The target was a bacterial SWIM-type domain-containing protein: MPLENDATIAAELKSLGYRNIAAFDEEATGGEAWAYYENSQIENAVVYRNKISGRVGNFFEKYDVRLTLHGQEISSTCTCGSGQHICRHAITLLYGWVNDAADFVNLEDVLIDIAKLDKAHLLNIVANIIQQQPHMADIFLARKKLDWDEIDPEPFP

The starting nanobody, numbered sequentially rather than by an antibody scheme, was: QVQLQESGGGLVQAGGSLRLSCAASGNIGSFFITGWYRQAPGKERELVAGISSTGYPQYADSVKGRFTISRDNAKNTVYLQMNSLKPEDTAVYYCAVTTRRSRFSSDPYAYWGQGTQVTVSS

All structures and binding effects here were computed, not measured.

## Round 1: Y56F+Q58E

In the nanobody's CDR2, Y56 touched target A35 and made a backbone hydrogen bond to N39, while Q58 lay against target N39, N58 and F59, hydrogen bonding to N58. Incorporating Y56F+Q58E was predicted to reduce affinity. The variant had no reliable pose, and neither mutation could be blamed individually.

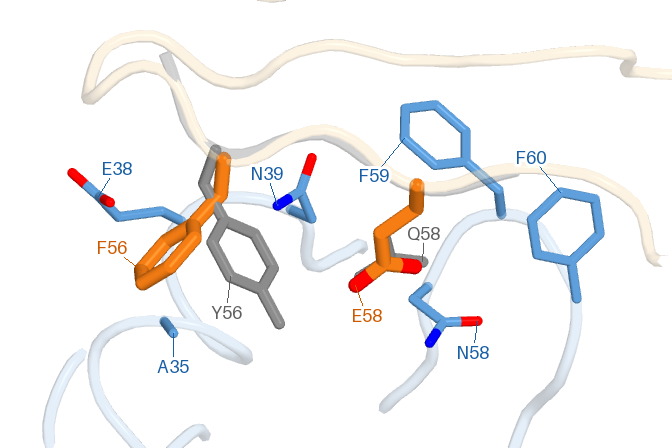
Y56F+Q58E overlaid on the parent pose near target N39, N58 and F59, with old side chains gray, new ones orange and target residues blue. Only one of the repeated predictions is pictured each time, with dashes for its possible hydrogen bonds; the text follows the consensus of the predictions, so the two can differ.

## Round 2: I51L+T54V

Also in CDR2, I51 grazed target N39 and F59, and T54 hydrogen bonded to target E38. As for I51L+T54V, it bound more loosely in the model and could not be placed with confidence. Valine lacks threonine's hydroxyl, which may have mattered, though I51L could also have contributed.

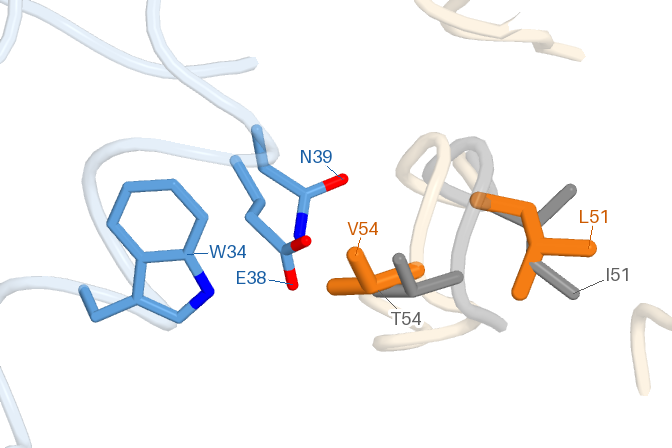
I51L+T54V overlaid on the parent pose near target E38 and N39.

## Round 3: R103V

CDR3's R103 hydrogen bonded to target Y37 and S40, formed a salt bridge with D100 and paired backbones with I42. R103V was likely an improvement in predicted binding, and it became the parent sequence.

The pose shifted. V103 touched target E43 and paired backbones with both I42 and N44, while binder R101 reached the backbone of target Y37 and binder R100 swapped its salt bridge from target D100 to D103. Valine favors extended backbones, so it plausibly helped CDR3 line up along the target's strand.

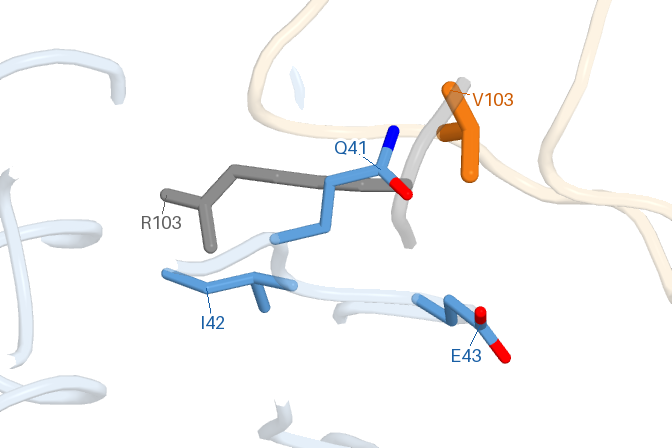
R103V beside target Q41, I42 and E43, with the old binder overlaid on the new pose.

## Round 4: Q58E

Binder Q58 now rested against target F59 and F60. Tested alone, Q58E was expected to come out about level with the parent sequence, and it was not kept. Glutamate, similar in size, retained both contacts and added a hydrogen bond to target N58 without evident benefit.

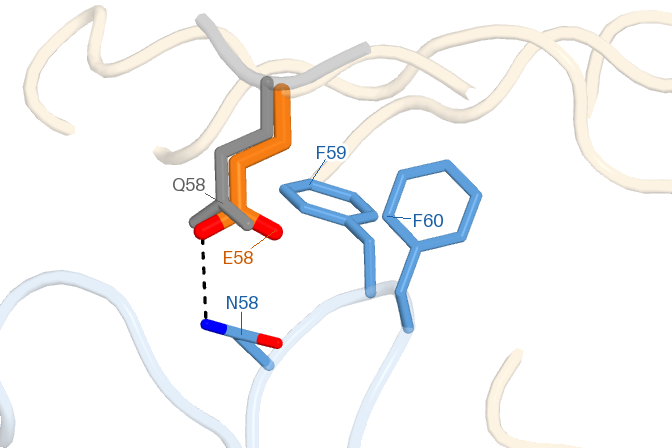
Q58E beside target N58, F59 and F60.

## Round 5: S102D

S102 in CDR3 sat against target D103. The S102D variant was predicted to be a far weaker binder than the parent sequence. No convincing pose emerged, probably because the new carboxylate would face the target's acidic D100 and D103.

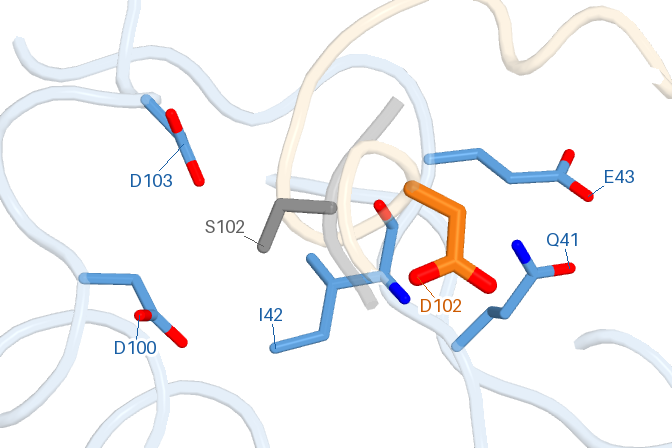
S102D overlaid on the parent pose near target I42, D100 and D103.

## Round 6: G35V+R101L

CDR1's G35 skimmed target F59. CDR3's R101 lay on target Y37, hydrogen bonded to it and to the backbones of Y37, E38 and S40, and paired backbones with I42. Incorporating G35V+R101L cut predicted affinity sharply and left the pose uncertain. Leucine cannot supply arginine's side-chain hydrogen bonds, although added bulk at binder position 35 may have hurt too.

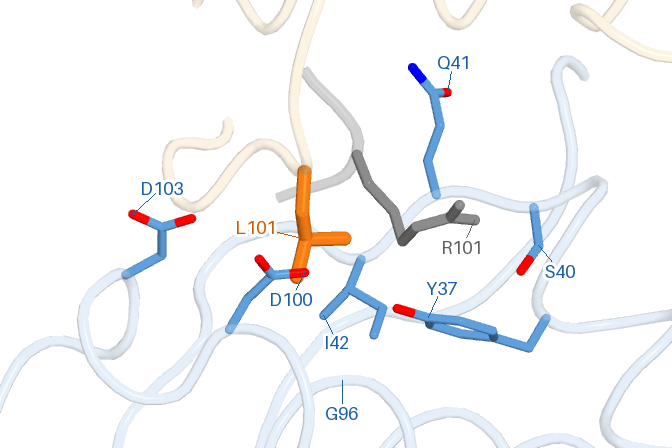
R101L near target Y37, S40 and I42.

## Round 7: Y109D

Y109 in CDR3 only brushed target F59. With Y109D, the nanobody was modelled to bind about as tightly as the parent sequence, which stayed. D109 made no stable contact, and binder R100 lost its salt bridge to target D103. The tyrosine apparently contributed little.

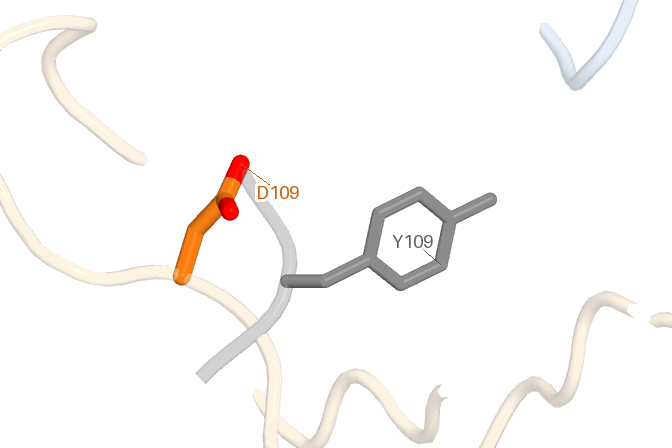
Y109D with the old binder overlaid on the new pose and no target residue close enough to draw.

## Round 8: G50N+F104Y

CDR2's G50 was just within reach of target F59, and CDR3's F104 packed against target N44, A45, V46 and V105. G50N+F104Y was likely a major setback for predicted binding. Without a dependable pose, crowding at binder position 50 and the extra hydroxyl at 104 were both possible causes.

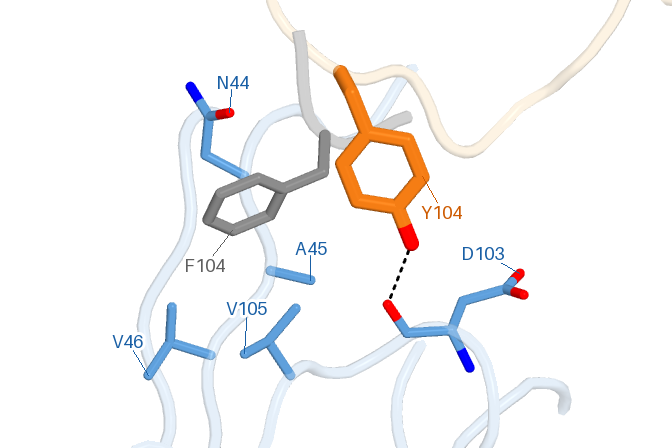
F104Y near target N44, A45, V46 and V105.

## Round 9: T98S+F104Y

CDR3's T98 touched target Q41, and binder F104 still lay against target N44, A45, V46 and V105. T98S+F104Y was predicted to come out ahead, and it became the parent sequence.

S98 hydrogen bonded to target Q41, and binder F32 gained contacts with target S40 and Q41, while Y104 only grazed target N44 and V105. Neither mutation could take sole credit, but tyrosine's acceptance here made G50N the likelier problem in round 8.

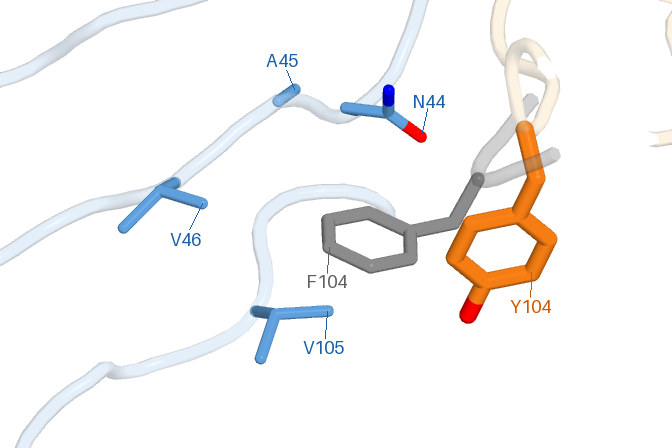
F104Y beside target N44, A45, V46 and V105.

## Round 10: Y59T

CDR2's Y59 made only glancing contact with target F60. The Y59T variant was computed to be neither clearly stronger nor weaker, and it was set aside. Threonine was equally peripheral, and binder F31 replaced F32 against target S40 and Q41, suggesting little net change.

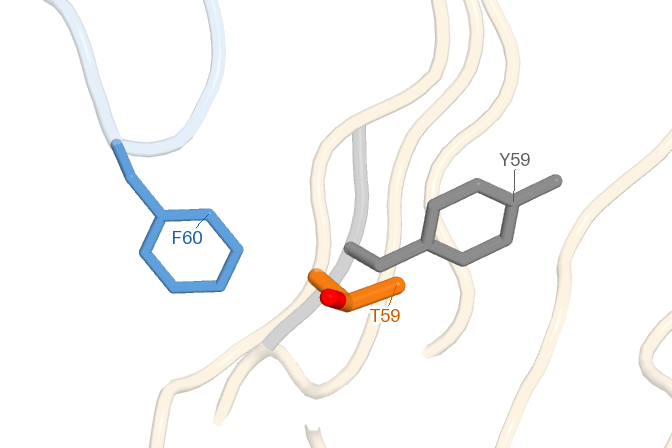
Y59T near target F60.

## Round 11: G50M+S105Y

Binder G50 lay at the edge of target F59, and CDR3's S105 hydrogen bonded to target N44 through both side chain and backbone. Incorporating G50M+S105Y was predicted to reduce affinity greatly.

M50 reached target N58, F59 and F60, but binder Q58 lost its contact with F59, and Y105 kept only the backbone bond. Either larger side chain may have disrupted an existing fit.

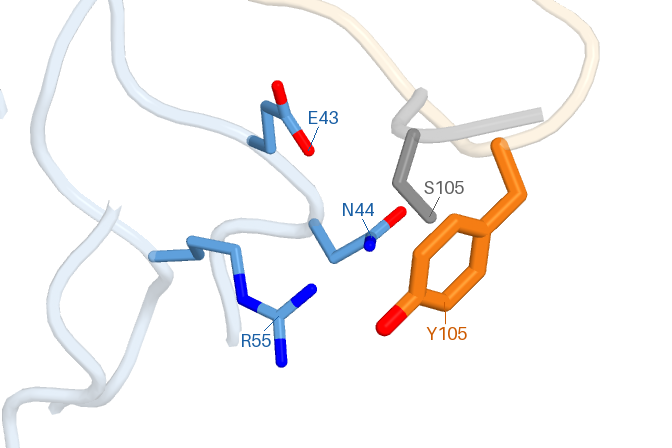
S105Y beside target E43, N44 and R55.

## Round 12: S52F+S102I

CDR2's S52 hydrogen bonded to target N39, and CDR3's S102 to target D103. As for S52F+S102I, it bound far more tightly in the model and became the parent sequence.

F52 spread across target N39, S40, N58 and F59, while I102 nestled against target I42, A45, D100, D103 and F104. Burying more nonpolar surface probably outweighed the lost serine hydrogen bonds, though the two contributions were not separated.

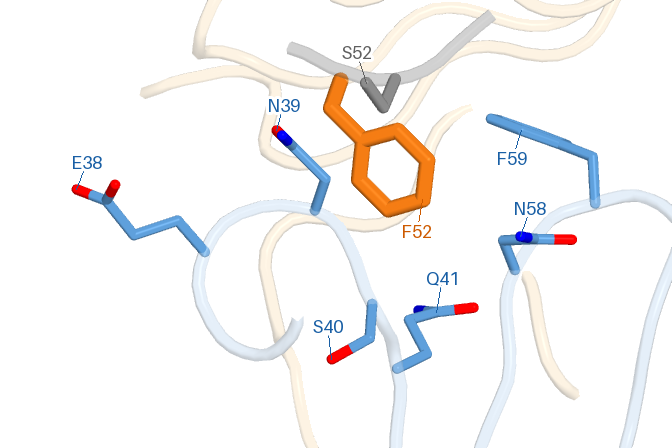
S52F beside target N39, S40, N58 and F59.

## Round 13: G50K+I51S

Binder G50 and I51 each made marginal contact with target F59. G50K+I51S was likely a large setback in predicted affinity. K50 pressed on that ring, and the nanobody's framework L47 lost both target F59 and F60. Every replacement of G50 had come with a large drop, suggesting little room there, although each had a partner mutation.

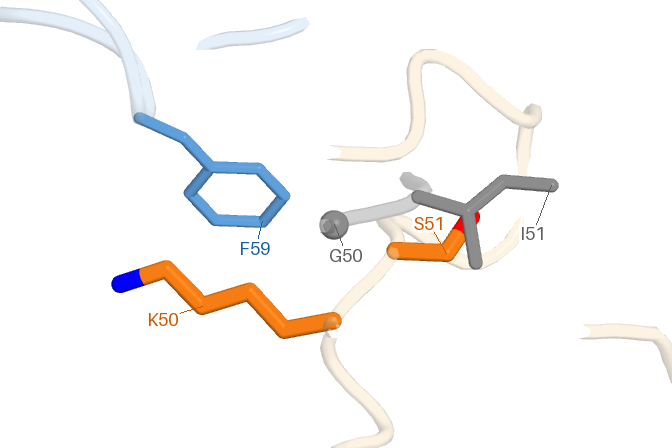
G50K+I51S near target F59.

## Round 14: S105E+Y109S

Binder S105 now hydrogen bonded to target E43 and N44, while Y109 still skimmed target F59. S105E+Y109S was expected to come out behind the parent sequence.

E105 scarcely reached target N44, and S109 had no lasting contact. Since Y109D had been tolerated, S105E was the likelier cause, giving up hydrogen bonds and placing an acid near target E43.

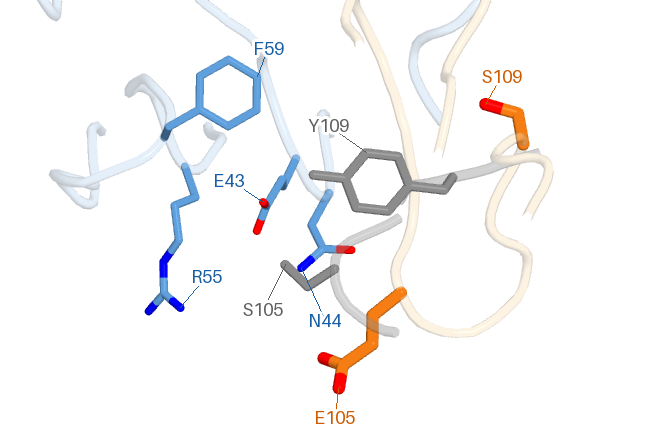
S105E+Y109S with target E43, N44, R55 and F59.

## Round 15: T54R

CDR2's T54 now hydrogen bonded to target N39. The T54R variant was modelled as a much weaker binder. Arginine formed a salt bridge with target E38, but the threonine's bond disappeared, as did binder contacts from F32 to target Q41 and from Q58 to the target's F59 backbone. The long side chain may have disturbed the surrounding fit.

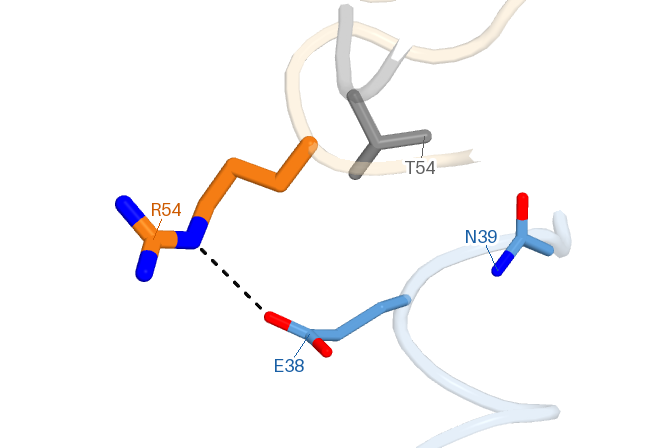
T54R beside target E38 and N39.

## Round 16: Y56H

CDR2's Y56 rested on target N39. Incorporating Y56H left predicted affinity essentially unchanged, and it was not adopted. Histidine made the same contact, so a smaller ring apparently sufficed.

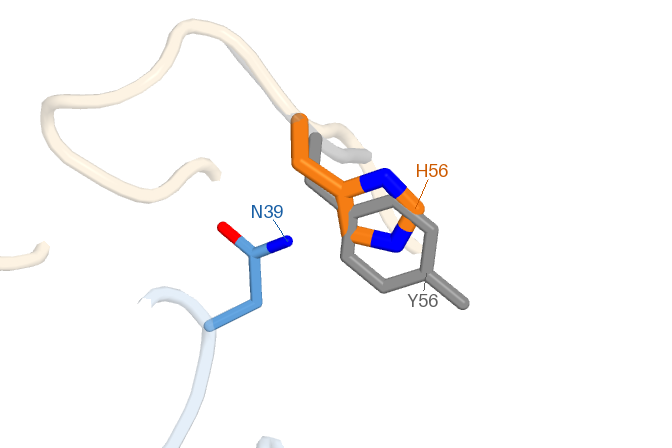
Y56H beside target N39.

## The final design

The best design was the round 12 sequence, carrying S52F+T98S+S102I+R103V+F104Y. It had a confidently modelled interface and was predicted to bind far better than the starting nanobody.

Final sequence: QVQLQESGGGLVQAGGSLRLSCAASGNIGSFFITGWYRQAPGKERELVAGIFSTGYPQYADSVKGRFTISRDNAKNTVYLQMNSLKPEDTAVYYCAVSTRRIVYSSDPYAYWGQGTQVTVSS

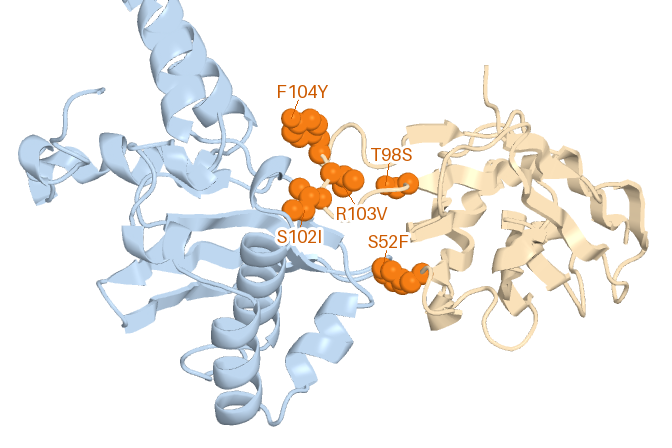
The final complex, with the target pale blue, the binder pale orange and side chains that differ from the start as orange spheres.

## What the target wanted

The predictions favored a CDR3 whose backbone paired with target I42 and N44, with valine at binder position 103. Around it, the best design had R101 hydrogen bonding near target Y37 and S40, a hydrophobic I102 against target I42, A45 and F104, and a small, polar S105 bonding to target E43 and N44.

They also favored covering target F59 and F60, using binder I33, L47, F52, Q58 and A60, with an aromatic ring at 52 and a short hydrogen-bonding side chain at 54 facing target N39. Binder positions 56, 59 and 109 tolerated the single changes tried, as did 58.

The clearest things to avoid, by these predictions, were aspartate at binder position 102 and arginine at 54. Paired mutations also argued, less directly, against enlarging G50, removing R101, or putting a bulky or acidic residue at 105.